# Tuning a minibinder against a YdhG-like protein

The target is a YdhG-like domain-containing protein from Dactylosporangium: MTGDGEPSGFEELLAEHCASIGALTRHLREVILAARPDLTERVYRGWPGLGFHHPSRGCIAAVYPARDHVSVGFEHGADLPDPHGLLEGTGRRLRYLRFKPDDSAPTHEHLIEYLALATA

The starting binder is a helical design of 71 residues: RSALERALDRAESLQEAVEIVLSLLGVNPDIDPSEIDDDKVDMAVFRAEQLGDPEAARVLNEAIDRVYRNQ

Predicted structure:
């Protein structure tokens, strides 16, 4: 599914959200694919989101649109360094970056940095 | 104190705690208890936070941690 178009189910995922959240979700997807073109995309239905998978390491990151923000989650995020203090989450392992359309942070550069940490 | 907190106080297993949260979140209320694992627990906490109720997420985490310690 990588490279040529949007994965099956992605339009349905975004249809549940307002235009600004849809646009932000597409932007974050494009940032991830540009940084890691080797990952494959999966649209999740039970926990609506877009996962980015490595063939041997599993899910590296996933994009979860919400009502007024978009989160990029790292399944083992509790083990990541957090050099900018931007990781959120209180679960046992999952951490995420929370993006809002009008916020100055996190930036796409932050996303690229945390993606690199997640794959190190 | 909250309705979620009171429901979770009655949970005697990880399955019951996660089922209560999933039911309240409207996500797969007929989930098979044998399919509940650490990843689904993390997703339930994340989903509560995503819906804008961090106190519910905190209470859920404490209930789940209690259940894990008692197993």
């Amino acid at each position: 599914m990588t490279g040529d178009g949007e994965p099956s189910g992605f339009e349905e995922l975004l249809a549940e959200h307002c235009a600004s959240i849809g646009a932000l979700t597409r932007h974050l997807r494009e940032v991830i694919l540009a940084a890691r073109p080797d990952l494959t995309e999966r649209v999740y239905r039970g926990w609506p989101g877009l996962g980015f998978h490595h063939p041997s390491r599993g899910c590296i990151a996933a994009v979860y649109p919400a009502r007024d923000h978009v989160s990029v989650g790292f399944e083992h995020g509790a083990d990541l360094p957090d050099p900018h203090g931007l990781l959120e989450g209180t679960g046992r392992r999952l951490r995420y970056l929370r993006f809002k359309p009008d916020d100055s942070a996190p930036t796409h550069e932050h996303l690229i940095e945390y993606l690199a940490l997640a794959t190190a | 104190r909250s309705a979620l907190e009171r429901a979770l106080d009655r949970a005697e297993s990880l399955q019951e705690a996660v089922e209560i949260v999933l039911s309240l979140l409207g996500v797969n209320p007929d989930i098979d208890p044998s399919e509940i694992d650490d990843d689904k627990v993390d997703m339930a906490v994340f989903r509560a936070e995503q819906l804008g109720d961090p106190e519910a997420a905190r209470v859920l985490n404490e209930a789940i941690d209690r259940v894990y310690r008692n197993q």

The site combines a strand surface on the target (Tyr64, Ser71, Tyr96) with two loops, one carrying Trp47 and the other running from Gly89 to Leu94. The binder meets it mainly with helix 3, helped by helices 2 and 4. All structures and effects on binding here are a prediction model's educated guesses, and none has been measured.

## Val27Ala, Asp42Thr, Phe46Leu

Predicted affinity drops sharply with Val27Ala, Asp42Thr and Phe46Leu, and no reliable complex emerges. In the starting design, binder Asp42 hydrogen-bonds to the backbone of target Arg92, Arg93 and Leu94, while binder Phe46 rests against target Tyr64, Ser71, Leu94 and Tyr96. Threonine lacks the carboxylate, and leucine offers less surface than the ring. Either could matter more than trimming binder Val27, which only grazes target Trp47.

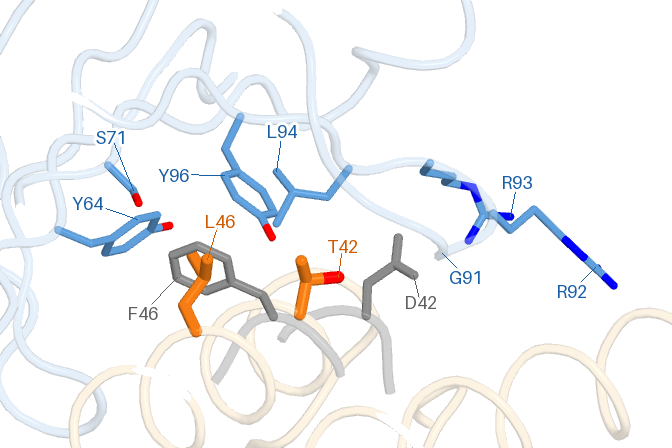
Asp42Thr and Phe46Leu near target Tyr64, Ser71, Gly91 to Leu94 and Tyr96, with old side chains gray, new ones orange and target residues blue. Dashes in these pictures mark polar contacts in a single prediction; a bond that most other predictions lack is treated as absent in the text.

## Lys40Arg, Asp42Ile

When you put Lys40Arg and Asp42Ile into the binder, predicted affinity falls steeply, leaving no trustworthy pose. Binder Lys40 only brushes target Trp47, and arginine keeps its charge. Asp42Ile is the likelier cause, since a hydrocarbon side chain cannot hydrogen-bond to the target loop's backbone.

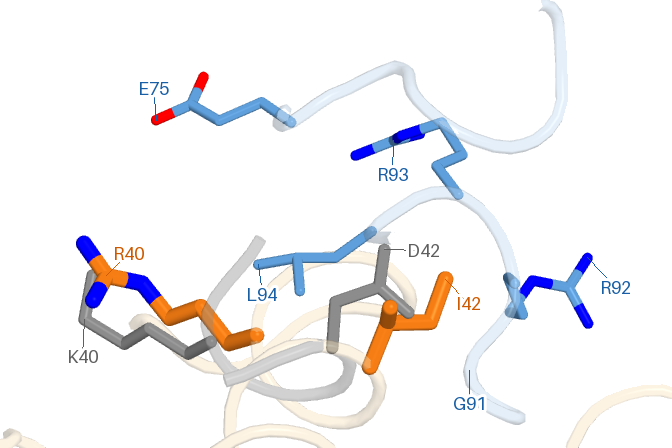
Asp42Ile and Lys40Arg, laid onto the earlier pose, with target Glu75 and Gly91 to Leu94.

## Asp42Phe, Phe46Asn

Consider Asp42Phe with Phe46Asn, which is expected to worsen binding greatly. The model cannot place this mutant with confidence. The pair probably mismatches both sites, putting a bulky ring against the target's polar loop backbone and a small amide on its tyrosine and leucine patch.

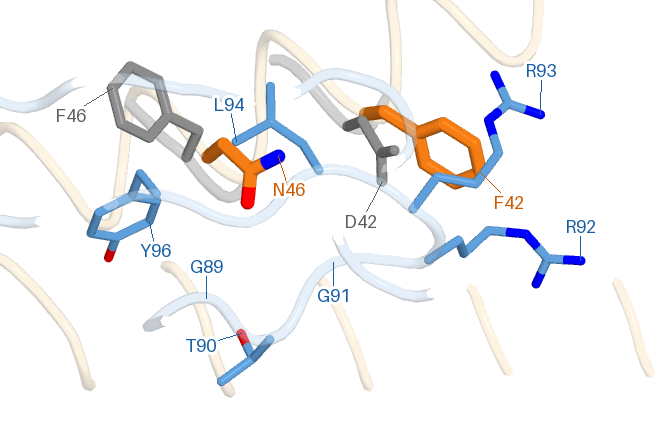
Asp42Phe and Phe46Asn, laid onto the earlier pose, with target Gly89 to Leu94 and Tyr96.

## Phe46Leu, Glu49Arg

Carrying Phe46Leu and Glu49Arg, the binder is predicted to interact far more weakly than the starting design, with no dependable pose. Binder Glu49 normally hydrogen-bonds to target Thr90, including its backbone, and to Tyr96. Arginine is a longer, positive donor and probably cannot replace that acceptor, although the lost ring at binder position 46 may contribute too.

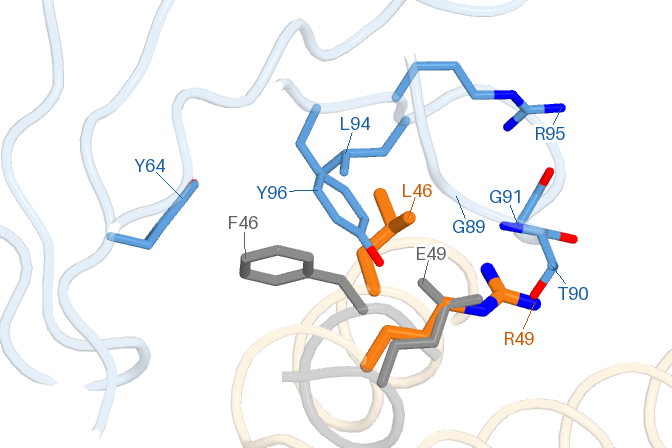
Glu49Arg and Phe46Leu, laid onto the earlier pose, with target Tyr64, Gly89 to Gly91 and Leu94 to Tyr96.

## Glu19Met, Ile31Thr, Val67Ile

The Glu19Met, Ile31Thr, Val67Ile mutant shows better predicted binding and becomes the best design so far. These binder positions, in helix 2, a loop and helix 4 respectively, make no consistent target contact before or after. Binder Asp42 trades packing against target Arg92 for Gly91, but the contacts don't really explain the gain.

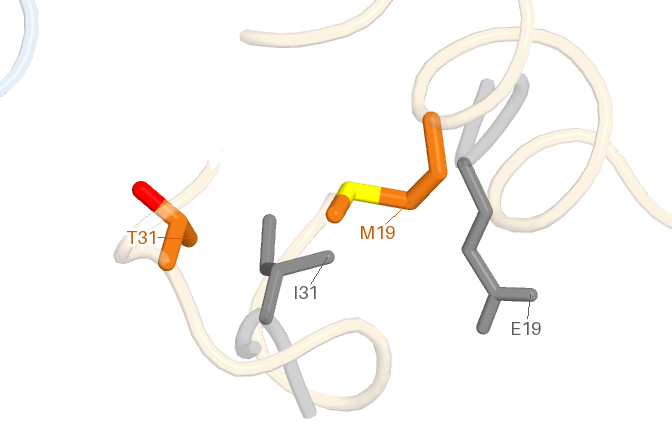
Ile31Thr and Glu19Met, with no target residue close enough to draw.

## Val27Ile, Asp38Leu, Arg47Gln

The predicted outcome of Val27Ile, Asp38Leu and Arg47Gln is no real change in binding, so they are not kept. Binder position 27 stays clear of the target. Leu38 leans on target Arg92, where the aspartate only skimmed Arg93, and Gln47 lies against target Trp47 as the arginine did. Gains and losses elsewhere may cancel: binder Ser2 and Gln50 reach target Trp47, but binder Leu22 leaves it and Met43 loses target Tyr64.

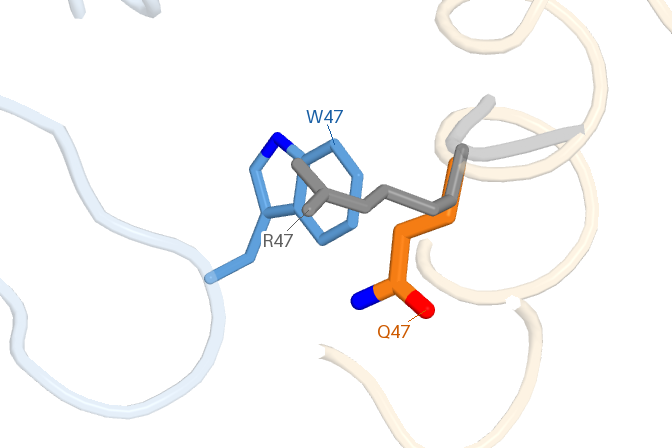
Arg47Gln beside target Trp47.

## Asp39Glu, Met43Val, Asn61Gln

Predicted affinity after Asp39Glu, Met43Val and Asn61Gln is far below that of the best design so far, and the pose is uncertain. Binder Asp39 had a salt bridge to target Arg93, Met43 spanned target Trp47 and Tyr64, and Asn61 hydrogen-bonded to target Thr90. Valine probably cannot match methionine's reach, and lengthening the two polar side chains could misalign their bonds.

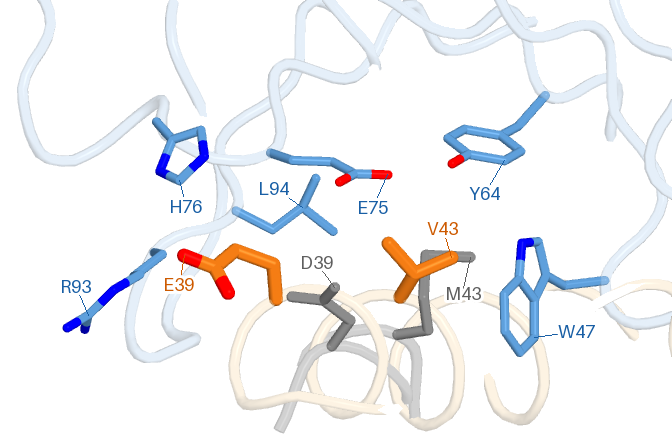
Met43Val and Asp39Glu with target Trp47, Tyr64, Glu75, His76, Arg93 and Leu94.

## Met43Ile, Ala44Val, Glu49Ile

Put Met43Ile, Ala44Val and Glu49Ile into the binder and predicted affinity plunges, with no credible complex. Isoleucine at 49 cannot hydrogen-bond to target Thr90 or Tyr96, and at 43 it may fit poorly against target Trp47 and Tyr64. Binder Ala44 has little target contact to lose, but three new beta-branched residues could also destabilize helix 3.

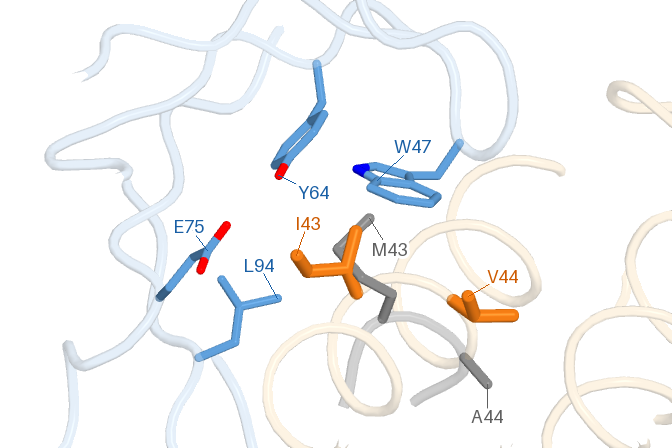
Met43Ile and Ala44Val with target Trp47, Tyr64, Glu75 and Leu94.

## Asp39Pro, Arg47Ala

Take Asp39Pro with Arg47Ala, which is expected to leave binding about the same and is not carried forward. Binder Pro39 gives up the salt bridge to target Arg93 and sits against target Glu75. Binder Ala47 still touches target Trp47, which gains binder Val27 and Phe46 as partners while losing Leu22. Neither original charge appears essential.

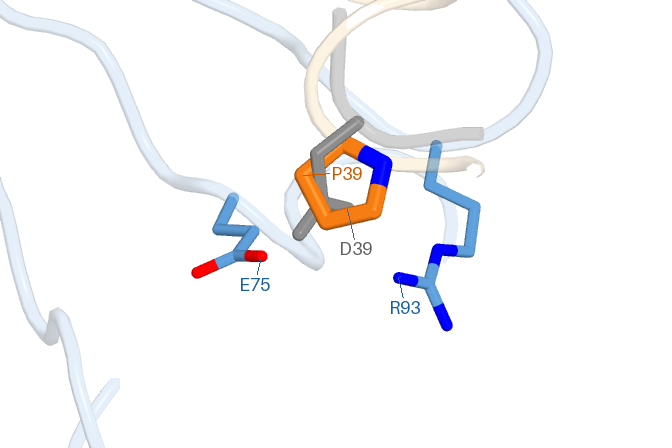
Asp39Pro with target Glu75 and Arg93.

## Leu22Tyr, Ala44Ser, Glu49Lys

With Leu22Tyr, Ala44Ser and Glu49Lys, the modelled interaction is much weaker than that of the best design so far, and no convincing pose is found. Lysine reverses the charge at binder position 49 and removes the acceptor facing target Thr90 and Tyr96. Tyrosine at binder position 22 might also crowd target Trp47, while position 44 is peripheral.

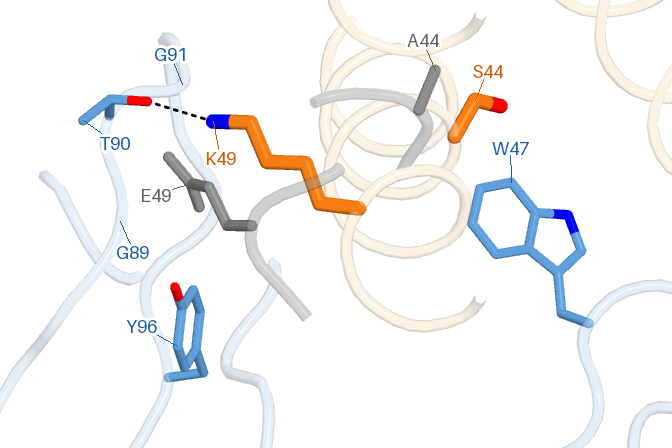
Glu49Lys and Ala44Ser with target Trp47, Gly89 to Gly91 and Tyr96.

## Arg47Gln, Ala48Leu

The Arg47Gln, Ala48Leu mutant shows better predicted binding and is now the best design so far. Binder Gln47 preserves the contact with target Trp47, while Leu48, like the alanine, stays off the target. Binder Leu51 replaces Leu22 against the tryptophan, and Asp42 regains its packing on target Arg92. Arg47Gln appeared earlier in a neutral mutant, so Leu48 may help by adjusting the binder's own packing, but neither mutation is tested alone.

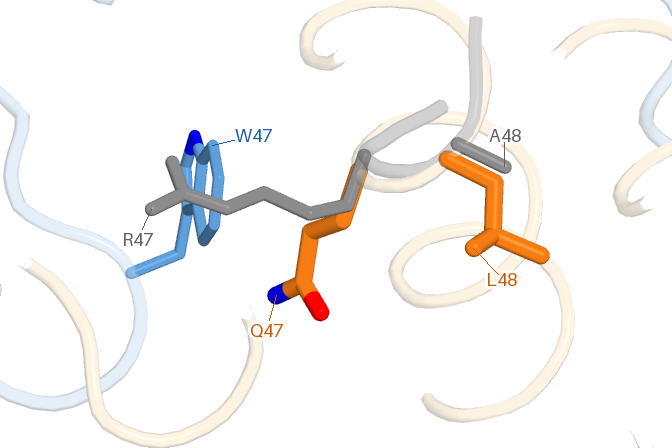
Arg47Gln and Ala48Leu near target Trp47.

## Leu4Met, Asn61Val, Tyr68Phe

The outcome of Leu4Met, Asn61Val and Tyr68Phe is a predicted loss of binding. Binder position 4 is away from the interface, and Phe68 keeps the tyrosine's packing on target Arg92. The likeliest cost is at binder position 61, where asparagine hydrogen-bonded to the side chain and backbone of target Thr90 and valine hardly reaches it.

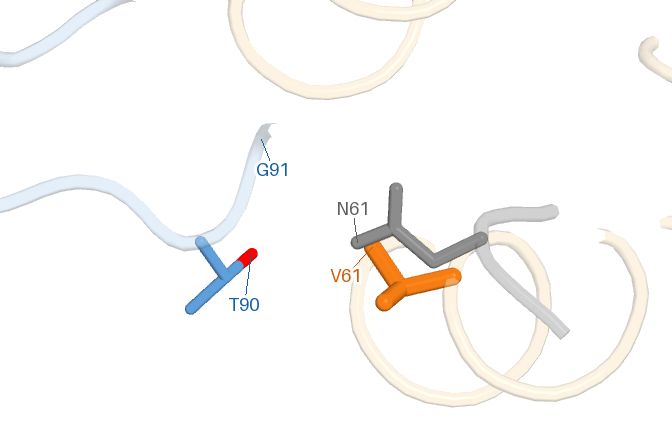
Asn61Val with target Thr90 and Gly91.

## Leu22Ala, Ser23Arg, Asp38Leu

Predicted affinity increases with Leu22Ala, Ser23Arg and Asp38Leu, and this becomes the best design so far. The pose shifts. Binder position 38 exchanges a salt bridge to target Arg92 for packing against target Glu75 and Leu94. Binder Arg23 makes no lasting contact and Ala22 only skims target Trp47, but binder Val21, Leu25 and Val27 now gather around that ring as Leu51 leaves it.

The smaller alanine may make room for this arrangement, though the mutations are not separated. The gain comes despite the loss of salt bridges from binder Asp39 to target Arg93 and binder Asp65 to target Arg92.

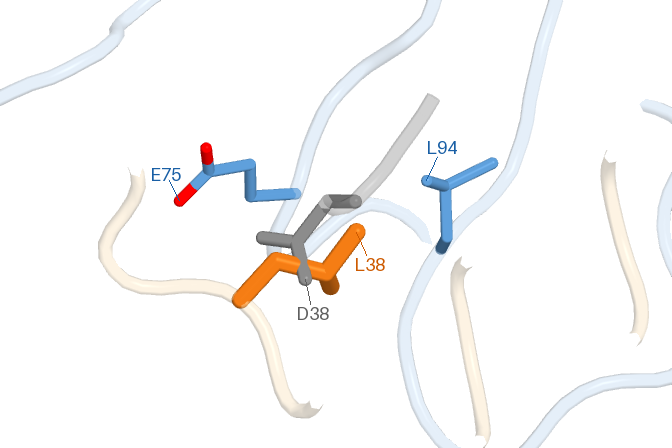
Asp38Leu with target Glu75 and Leu94, the old binder laid onto the new pose.

## Val27Ile, Ser34Glu, Asp53Met

When you add Val27Ile, Ser34Glu and Asp53Met, predicted affinity falls. The binder shifts, and Ile27 loses the valine's contact with target Trp47, as do binder Val21, Leu25 and Pro29. Binder position 34 also loses a marginal contact with target Arg42, and position 53 has none either way. Losing the cover over the tryptophan is the probable cost.

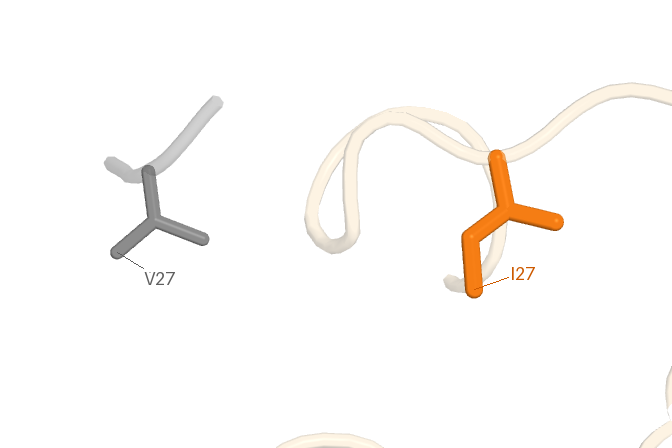
Val27Ile, the old binder laid onto the new pose, with no target residue close enough to draw.

## Leu24Met, Val27Ile

Consider Leu24Met with Val27Ile, which is expected to worsen binding substantially. Binder position 24 is off the interface with either side chain. Again the pose moves, and binder positions 21, 25, 27 and 29 all leave target Trp47. The repeat suggests that the larger isoleucine disturbs this cluster, although Met24 could add to the damage.

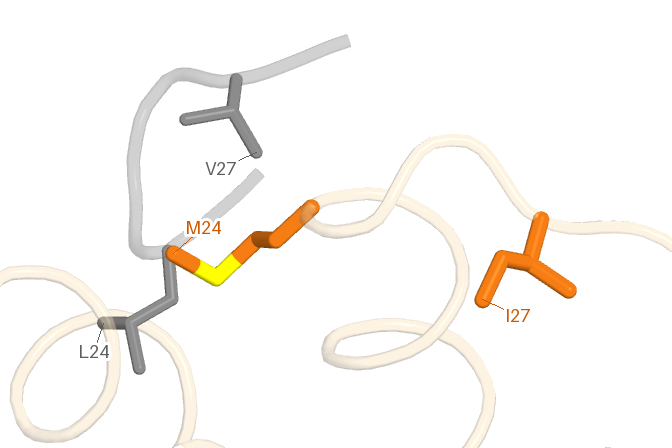
Val27Ile and Leu24Met, the old binder laid onto the new pose, with no target residue close enough to draw.

## Ala3Glu, Val27Ile, Tyr68Glu

Carrying Ala3Glu, Val27Ile and Tyr68Glu, the binder has a weaker predicted interaction than the best design so far. Here Ile27 does contact target Trp47 and Gly46, but binder Asp32 loses its packing on target Tyr44 and its hydrogen bonds to the Arg45 and Gly46 backbone. Binder Glu68 swaps tyrosine's hydrogen bond and packing for a salt bridge to target Arg92, and position 3 stays out of contact.

Isoleucine at 27 may be unsettling the binder's loop in another way. It appeared in a neutral mutant earlier, when that position did not touch the target.

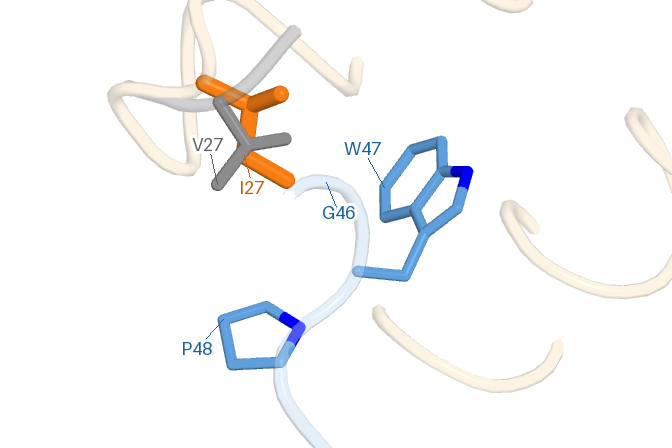
Val27Ile with target Gly46, Trp47 and Pro48.

## Leu38Phe, Met43Glu, Asn61Asp

The Leu38Phe, Met43Glu, Asn61Asp mutant shows far poorer predicted binding, with no well-defined pose. Glu43 brings a charge where methionine lay against target Trp47 and Tyr64, which is probably costly. Binder Asp61 also lacks the amide donor that asparagine could offer target Thr90, and Phe38 may be too bulky beside target Glu75 and Leu94.

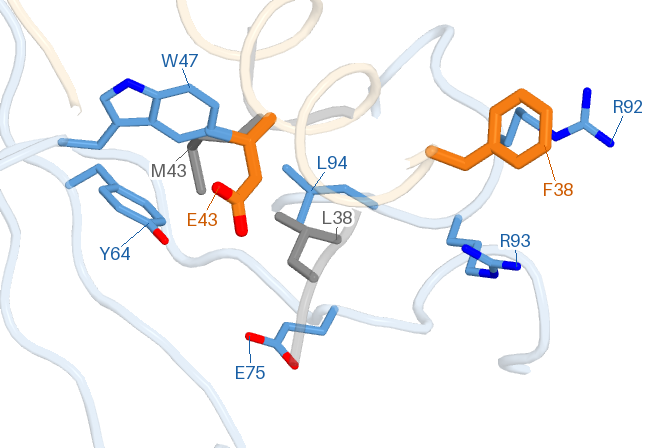
Met43Glu and Leu38Phe with target Trp47, Tyr64, Glu75 and Arg92 to Leu94.

## The best design and what this target wants

The best design overall carries Glu19Met, Leu22Ala, Ser23Arg, Ile31Thr, Asp38Leu, Arg47Gln, Ala48Leu and Val67Ile. It is predicted to bind far better than the start, with a confidently modelled interface.

Its sequence is: RSALERALDRAESLQEAVMIVARLLGVNPDTDPSEIDLDKVDMAVFQLEQLGDPEAARVLNEAIDRIYRNQ

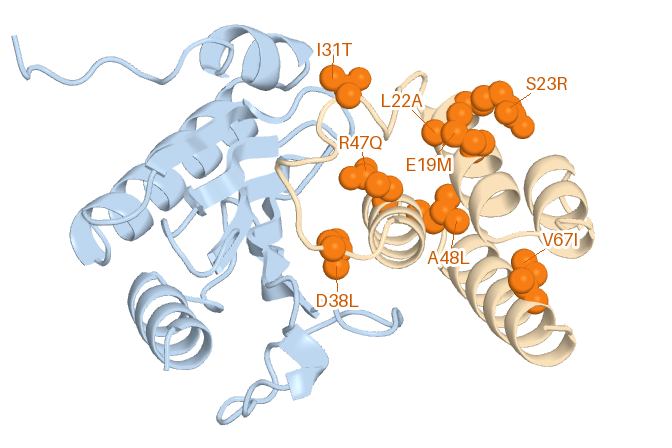
The final complex, with the target pale blue, the binder pale orange and side chains that differ from the start as orange spheres.

The predictions favor keeping the core of binder helix 3. That means Asp42 to bond with the target's Arg92 to Leu94 backbone, a flexible hydrophobic Met43 against target Trp47 and Tyr64, an aromatic Phe46 on the strand surface, and Glu49 to accept hydrogen bonds from target Thr90 and Tyr96. Binder Asn61 supports this core with its amide at Thr90. Every mutant that alters one of these positions fares worse, though always with other mutations present.

Around that core, the predictions favor nonpolar cover for target Trp47 from binder Val21, Leu25, Val27 and Pro29, with binder Asp32 bonded to the neighboring target backbone. Leucine at binder position 38 suits target Leu94 in the final pose. Binder positions 39 and 47 look tolerant, and individual salt bridges to the target's arginines seem negotiable. The changes to avoid are nonpolar residues at binder positions 42, 49 or 61, a positive charge at 49, beta-branching or an acid at 43, a smaller side chain at 46, and isoleucine at 27 once that position meets the tryptophan.